Scientist: The target is a NifU-family protein of the SUF iron-sulfur assembly system in Gemella, possibly just one domain of it.

Its sequence is: MSFSDLKDLYKQVILDHSKHPRNYGVIEDSYKLEMLNPSCGDKITVSMCIENNIITDIKFIGTGCSISLASASMLTEELKGLSVEKANEKIKDFLNMIMGTEYDADNLEDSISLENISKLPARVKCATLAWKITEKILEENKNS

The starting nanobody is: EVQLVESGGGLVQAGGSLRLSCVASGIDISDEELAWYRQPPGNERDWVATIGDGRTDYADSVKGRFTVSRDNAKNTLYLQMNSLEPEDTATYYCWDFFINIWGQGTLVTVSS

This is the structural model for those sequences.
Amino acid sequence: MSFSDLKDLYKQVILDHSKHPRNYGVIEDSYKLEMLNPSCGDKITVSMCIENNIITDIKFIGTGCSISLASASMLTEELKGLSVEKANEKIKDFLNMIMGTEYDADNLEDSISLENISKLPARVKCATLAWKITEKILEENKNS
Amino acid sequence: EVQLVESGGGLVQAGGSLRLSCVASGIDISDEELAWYRQPPGNERDWVATIGDGRTDYADSVKGRFTVSRDNAKNTLYLQMNSLEPEDTATYYCWDFFINIWGQGTLVTVSS
């Protein structure tokens, strides 16, 4: 696959997730949290069910830019069915990728298409919002 | 075959204005996330401005002086630079986020 082909694939993946978000909605009687990105007005709610340390369902709803919606869609698709431990590993690698630090690319699926956000500081908060919400949900429920 | 070509750089006195252009070929820029960067002599590339998804964003050092815009009919990204300072001296590059492609740059020199 040429370098040009990889760039076309990344764009296609991002736009597809933004226009056809996976797992869109709210789960009733679940762990959920909403956050707002005050810089651009993005607002995302992530909700999830955790049973026996497994994320059995995860959804998101919100408004925002194409990057924030695509990122949230990728998150829900990649985390569904994982143990909390594996989900935290994936979140760590995603956030490291966005920050431009060392990460394990093998742990990321469609979300690797966002790797160049590290060069675009104006969109970092957009790309990370849903992942930071989820990180907080998992941390708060570890202590409960 | 996708190319970004910057132009409009040159020598200008402090307090002056310049408009940079970045002409795209091989892609339609209307739905792209596009940015301007600059590389001062002997330094790293610094982000300047971004346009995409109905928004514009600017580095603090250029807010109120620079305006990023695009003309979809001409497939061209612009950077209007006003109230130029010697610290704005740099090679200016346009960049497309989705395809991760840089232009070759255009030099802006601001003299005091």

With each chain numbered sequentially, where is the site?

Colleague: It is mostly helical, spanning target residues K7 to I14, S66 and I67, and N116 to C126, with C40 and C65 in loops. Both the structures and the binding changes come from a computational model, not from measurement.

Scientist: The first trial is R55->K in CDR2. The binder's arginine rests against the target's C40 and R123, close to the latter's like charge. How does the variant fare?

Colleague: About equally, by prediction, so R55 stays. Lysine keeps C40 and leaves R123. Any relief from repulsion may be offset by lost packing.

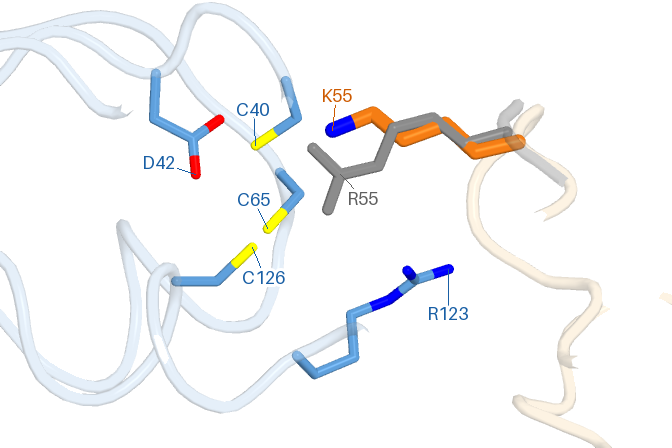
R55->K near target C40 and R123, with the old side chain gray, the new one orange and target residues blue. Here and below, any dashes link polar atoms that lie close in one sampled model; only those that persist from model to model count as bonds in the text.

Scientist: F98 in CDR3 lies against the target's K11 and I14. Is F98->N an upgrade?

Colleague: No, a large predicted downgrade. The model finds no reliable binding arrangement. A small polar amide probably cannot replace the ring's nonpolar contact.

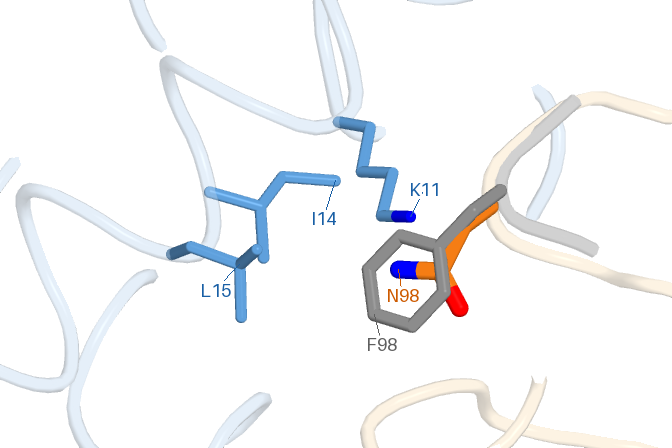
F98->N, with target K11, I14 and L15.

Scientist: T50 in CDR2 touches the target's L120. What's the verdict on T50->N?

Colleague: Favorable: much stronger predicted binding, making this the baseline. Asparagine still touches L120, while the binder's D57 loses its salt bridge to target R123. Those contacts don't explain the gain.

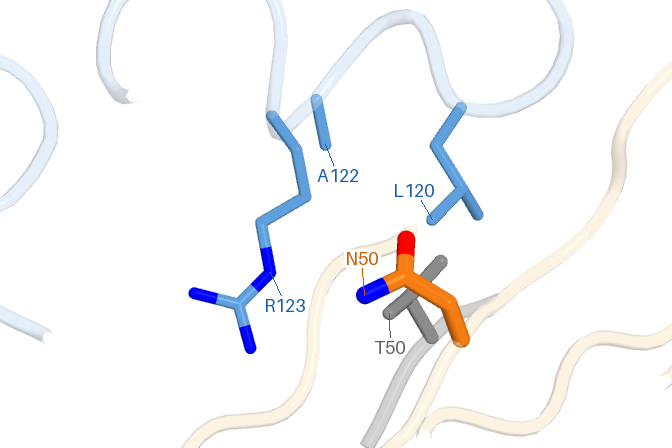
T50->N, with target L120, A122 and R123.

Scientist: N100 in CDR3 sits against the target's N116. Imagine the baseline with only N100->L. How would affinity compare?

Colleague: Predicted affinity is far lower. Leucine reaches target K7 as well as N116, but the binder's W95 loses N116 and its I99 loses packing against K7. A hydrophobic group may sit poorly in these polar surroundings and unsettle the loop.

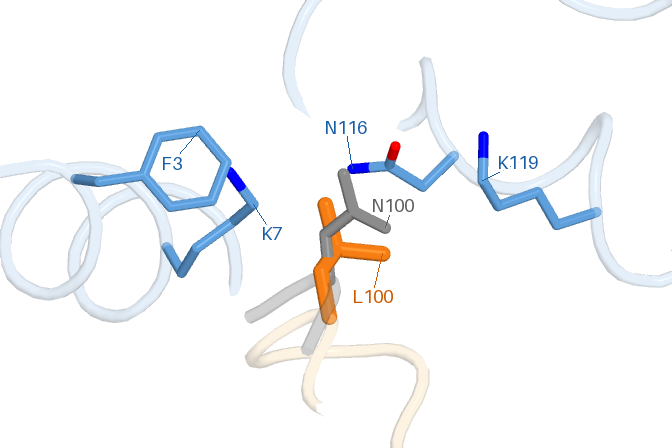
N100->L, with target K7, N116 and K119.

Scientist: Next door, the binder's I99 leans on target K7. Does I99->R improve binding?

Colleague: Yes, in the prediction, and it joins the baseline. Arginine keeps that contact, hydrogen-bonds to K7 through the backbone and forms a salt bridge with target D8. The binder's N100 also picks up K119. The charge pair probably outweighs having the target's positive K11 nearby.

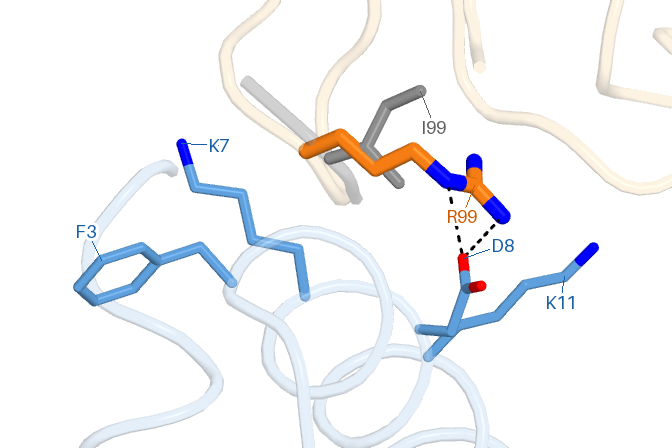
I99->R, with target K7, D8 and K11.

Scientist: D57 in CDR2 contacts the target's A122. Does D57->Q favor binding or disfavor it?

Colleague: The model disfavors it. Glutamine adds a hydrogen bond to the A122 backbone, and the binder's R55 gains target D42 and C65. But binder D31 loses a backbone hydrogen bond to K11, and F97 loses L120. Those losses, or removing a negative charge near target R123, may cost more.

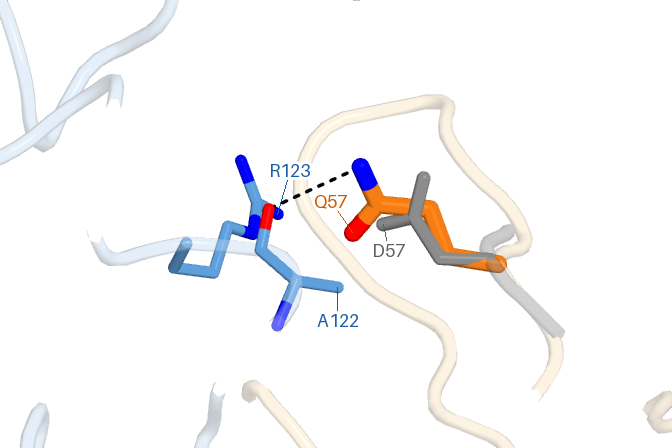
D57->Q, with target A122 and R123.

Scientist: The binder's N50 rests on target L120. How does N50->I fare against the baseline?

Colleague: Far worse, as modelled. Isoleucine touches both L120 and R123, and the binder's W47 gains L120, but its E33 and F97 lose that residue. The nonpolar side chain may disturb how its neighbors fit around L120.

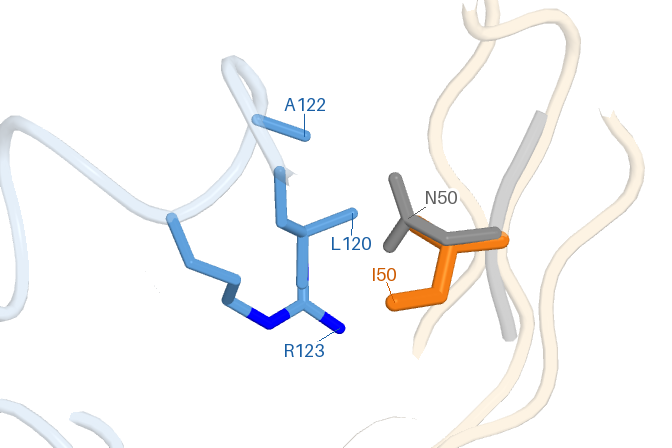
N50->I, with target L120, A122 and R123.

Scientist: The binder's R99 engages target K7 and pairs with D8. Is R99->G an upgrade?

Colleague: No, a predicted downgrade. Glycine only grazes K7, and the salt bridge is gone. The binder's F97 also loses a backbone hydrogen bond to N116, and N100 loses K119, so added flexibility may loosen CDR3.

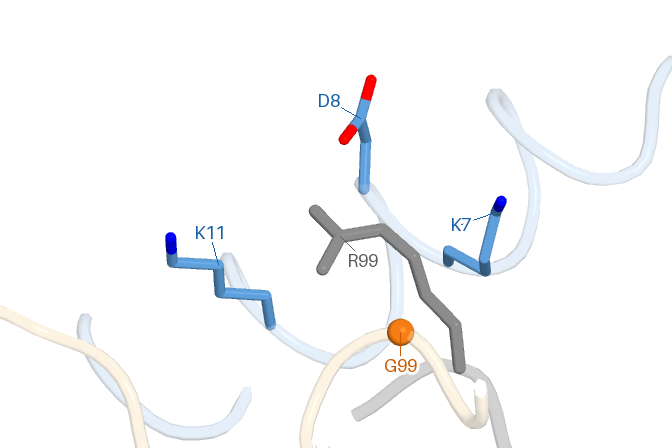
R99->G, with target K7, D8 and K11.

Scientist: E33 in CDR1 touches the target's L120 and forms a salt bridge with R123. What's the verdict on E33->I?

Colleague: Favorable: stronger computed binding, so it enters the baseline. Isoleucine trades those contacts for target I67, while the binder's D53 now lies against R123. Pairing two hydrophobic side chains is plausibly worth more here than the salt bridge.

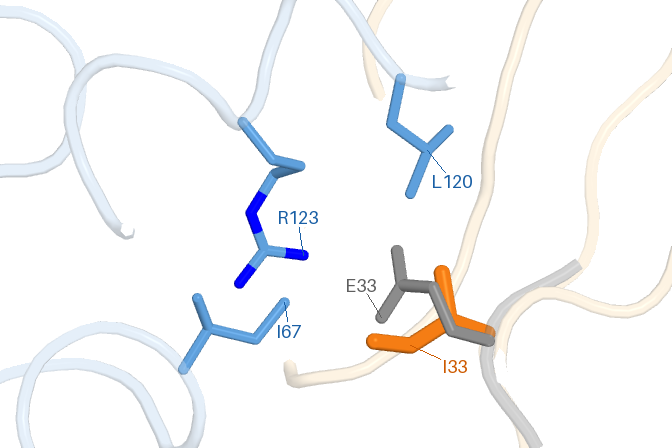
E33->I, with target I67, L120 and R123.

Scientist: The binder's N100 still contacts target N116. How would affinity compare with N100->P?

Colleague: It is expected to be lower. Proline keeps N116, but the binder's W102 loses target K119. Proline lacks the polar amide and restricts the backbone, and either could matter.

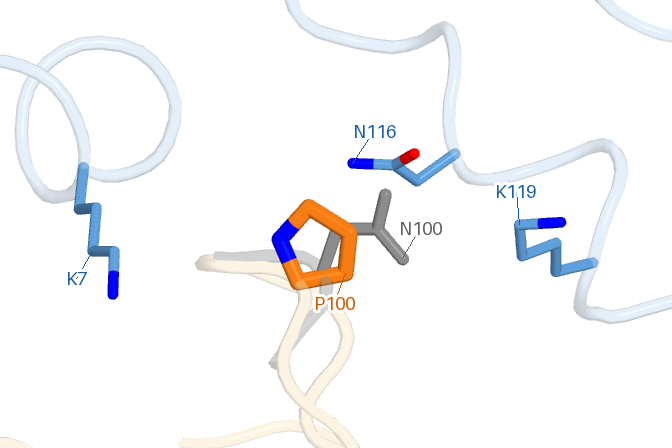
N100->P, with target K7, N116 and K119.

Scientist: At that same contact with N116, does N100->I improve binding?

Colleague: No, it makes predicted binding much worse. Isoleucine touches K7 and N116. The binder's G52 and D57 gain polar contacts with R123, but Y37, D53 and W95 lose packing against K119, R123 and N116, respectively. As with leucine, a nonpolar group here seems to cost W95 its hold on N116.

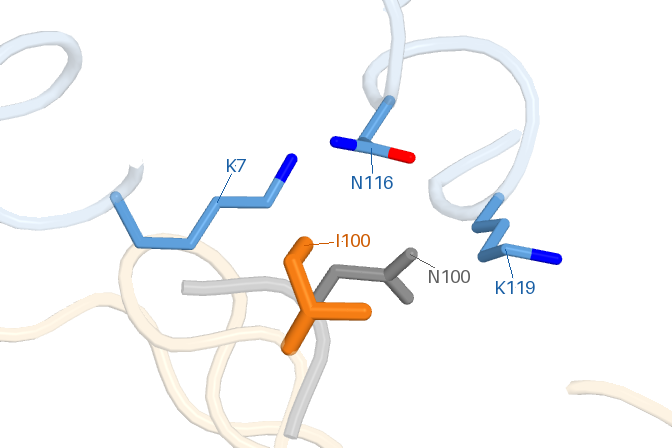
N100->I, with target K7, N116 and K119.

Scientist: Back to the binder's N50, beside target L120. Does N50->L favor binding or disfavor it?

Colleague: The prediction strongly disfavors it. Leucine touches L120 and R123. Binder G52 and D57 again gain polar contacts with R123, while D53 loses its packing there and W102 loses K119. Leucine resembles asparagine in shape, so polarity probably matters. Threonine is polar too, though, which suggests a preference for the amide itself.

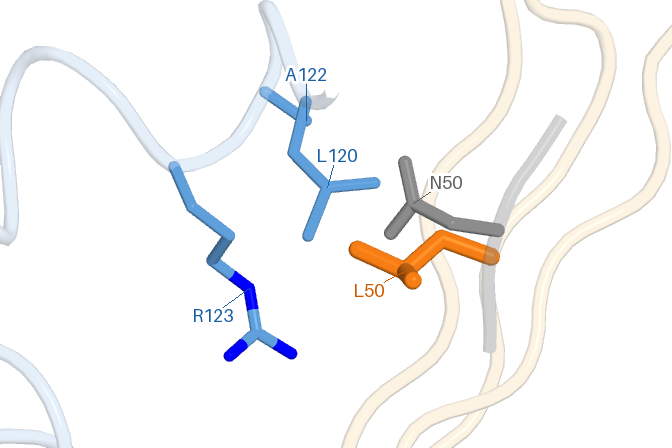
N50->L, with target L120, A122 and R123.

Scientist: I101 in CDR3 lies against the target's K7. How does I101->L fare?

Colleague: About the same in the model, so I101 stays. Leucine makes no lasting contact with the target, suggesting that this touch on K7 contributes little.

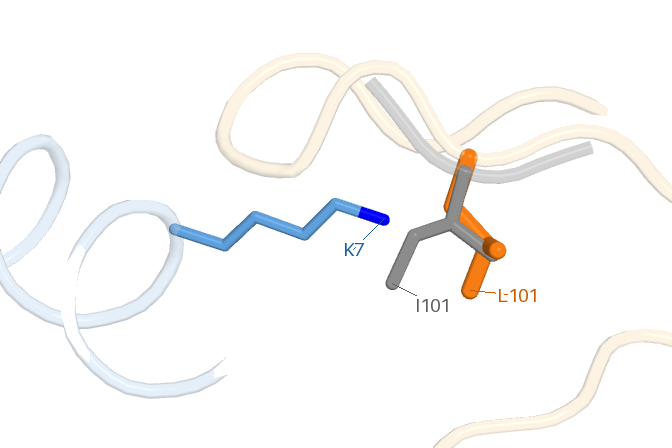
I101->L, with target K7.

Scientist: The binder's F98 covers target K11 and I14. Is F98->W an upgrade?

Colleague: No, a steep computed downgrade. Tryptophan keeps both and reaches L15, but the binder's F97 loses I14. The bigger ring may crowd out its neighbor. Together with asparagine, this suggests that both size and nonpolar character matter.

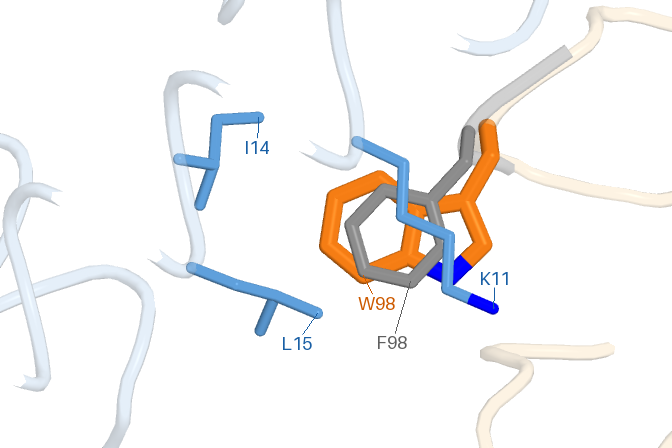
F98->W, with target K11, I14 and L15.

Scientist: The binder's R99 lies along target K7 and pairs with D8, near the positive K11. What's the verdict on R99->E?

Colleague: Unfavorable: weaker predicted binding. Glutamate has a backbone hydrogen bond to K7 but puts a negative charge beside D8, and the binder's F97 loses its backbone hydrogen bond to N116. Complementing D8 appears to matter more than complementing the lysines.

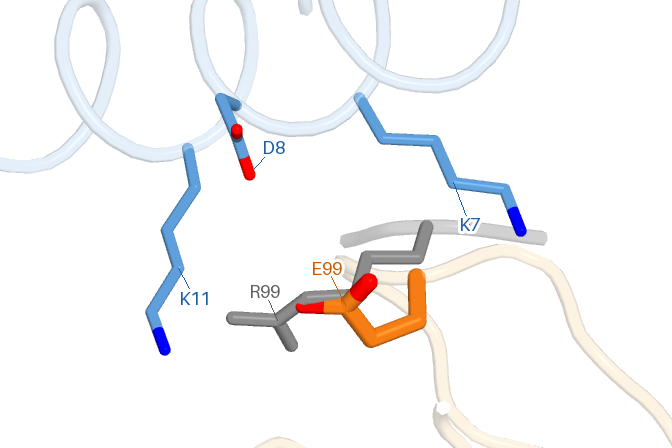
R99->E, with target K7, D8 and K11.

Scientist: Which design comes out best overall?

Colleague: The one carrying T50->N, I99->R and E33->I. It is predicted to bind far better than the start, with a confidently modelled interface.

Its sequence is: EVQLVESGGGLVQAGGSLRLSCVASGIDISDEILAWYRQPPGNERDWVANIGDGRTDYADSVKGRFTVSRDNAKNTLYLQMNSLEPEDTATYYCWDFFRNIWGQGTLVTVSS

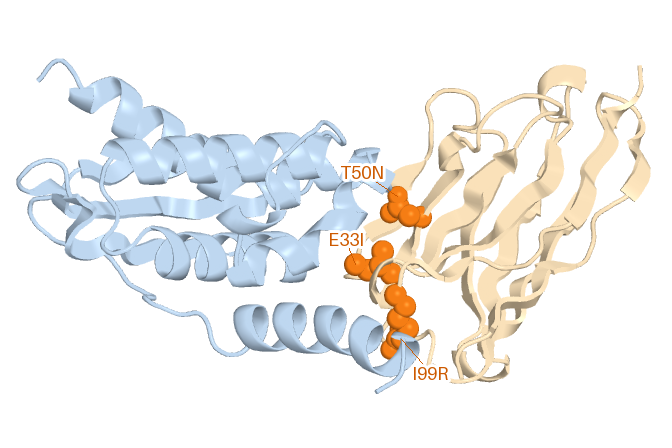
The whole final complex, with the target pale blue, the binder pale orange and side chains that differ from the start as orange spheres.

Scientist: So what does this target want from a binder?

Colleague: The predictions favor nonpolar packing with carefully placed polar groups. Binder F97 spans target I14, I67, N116, I117 and L120, supported by W95, while W47 covers P121 and A122. Binder E32 and D53 pair with K11 and R123. None of those binder positions is varied, so their roles rest on the structure alone.

Among the tested positions, the model favors phenylalanine at 98 against K11 and I14, isoleucine at 33 against I67, and positively charged arginine at 99 for D8. It prefers asparagine at 50 beside L120 and at 100 beside N116, and aspartate over glutamine at 57. Positions 55 and 101 tolerate the conservative mutations tried.

The predictions argue against leucine or isoleucine at 50 or 100, proline at 100, a small polar residue or a larger ring at 98, and glycine or a negative charge at 99. They also caution against a new contact that comes at the expense of its neighbors' packing.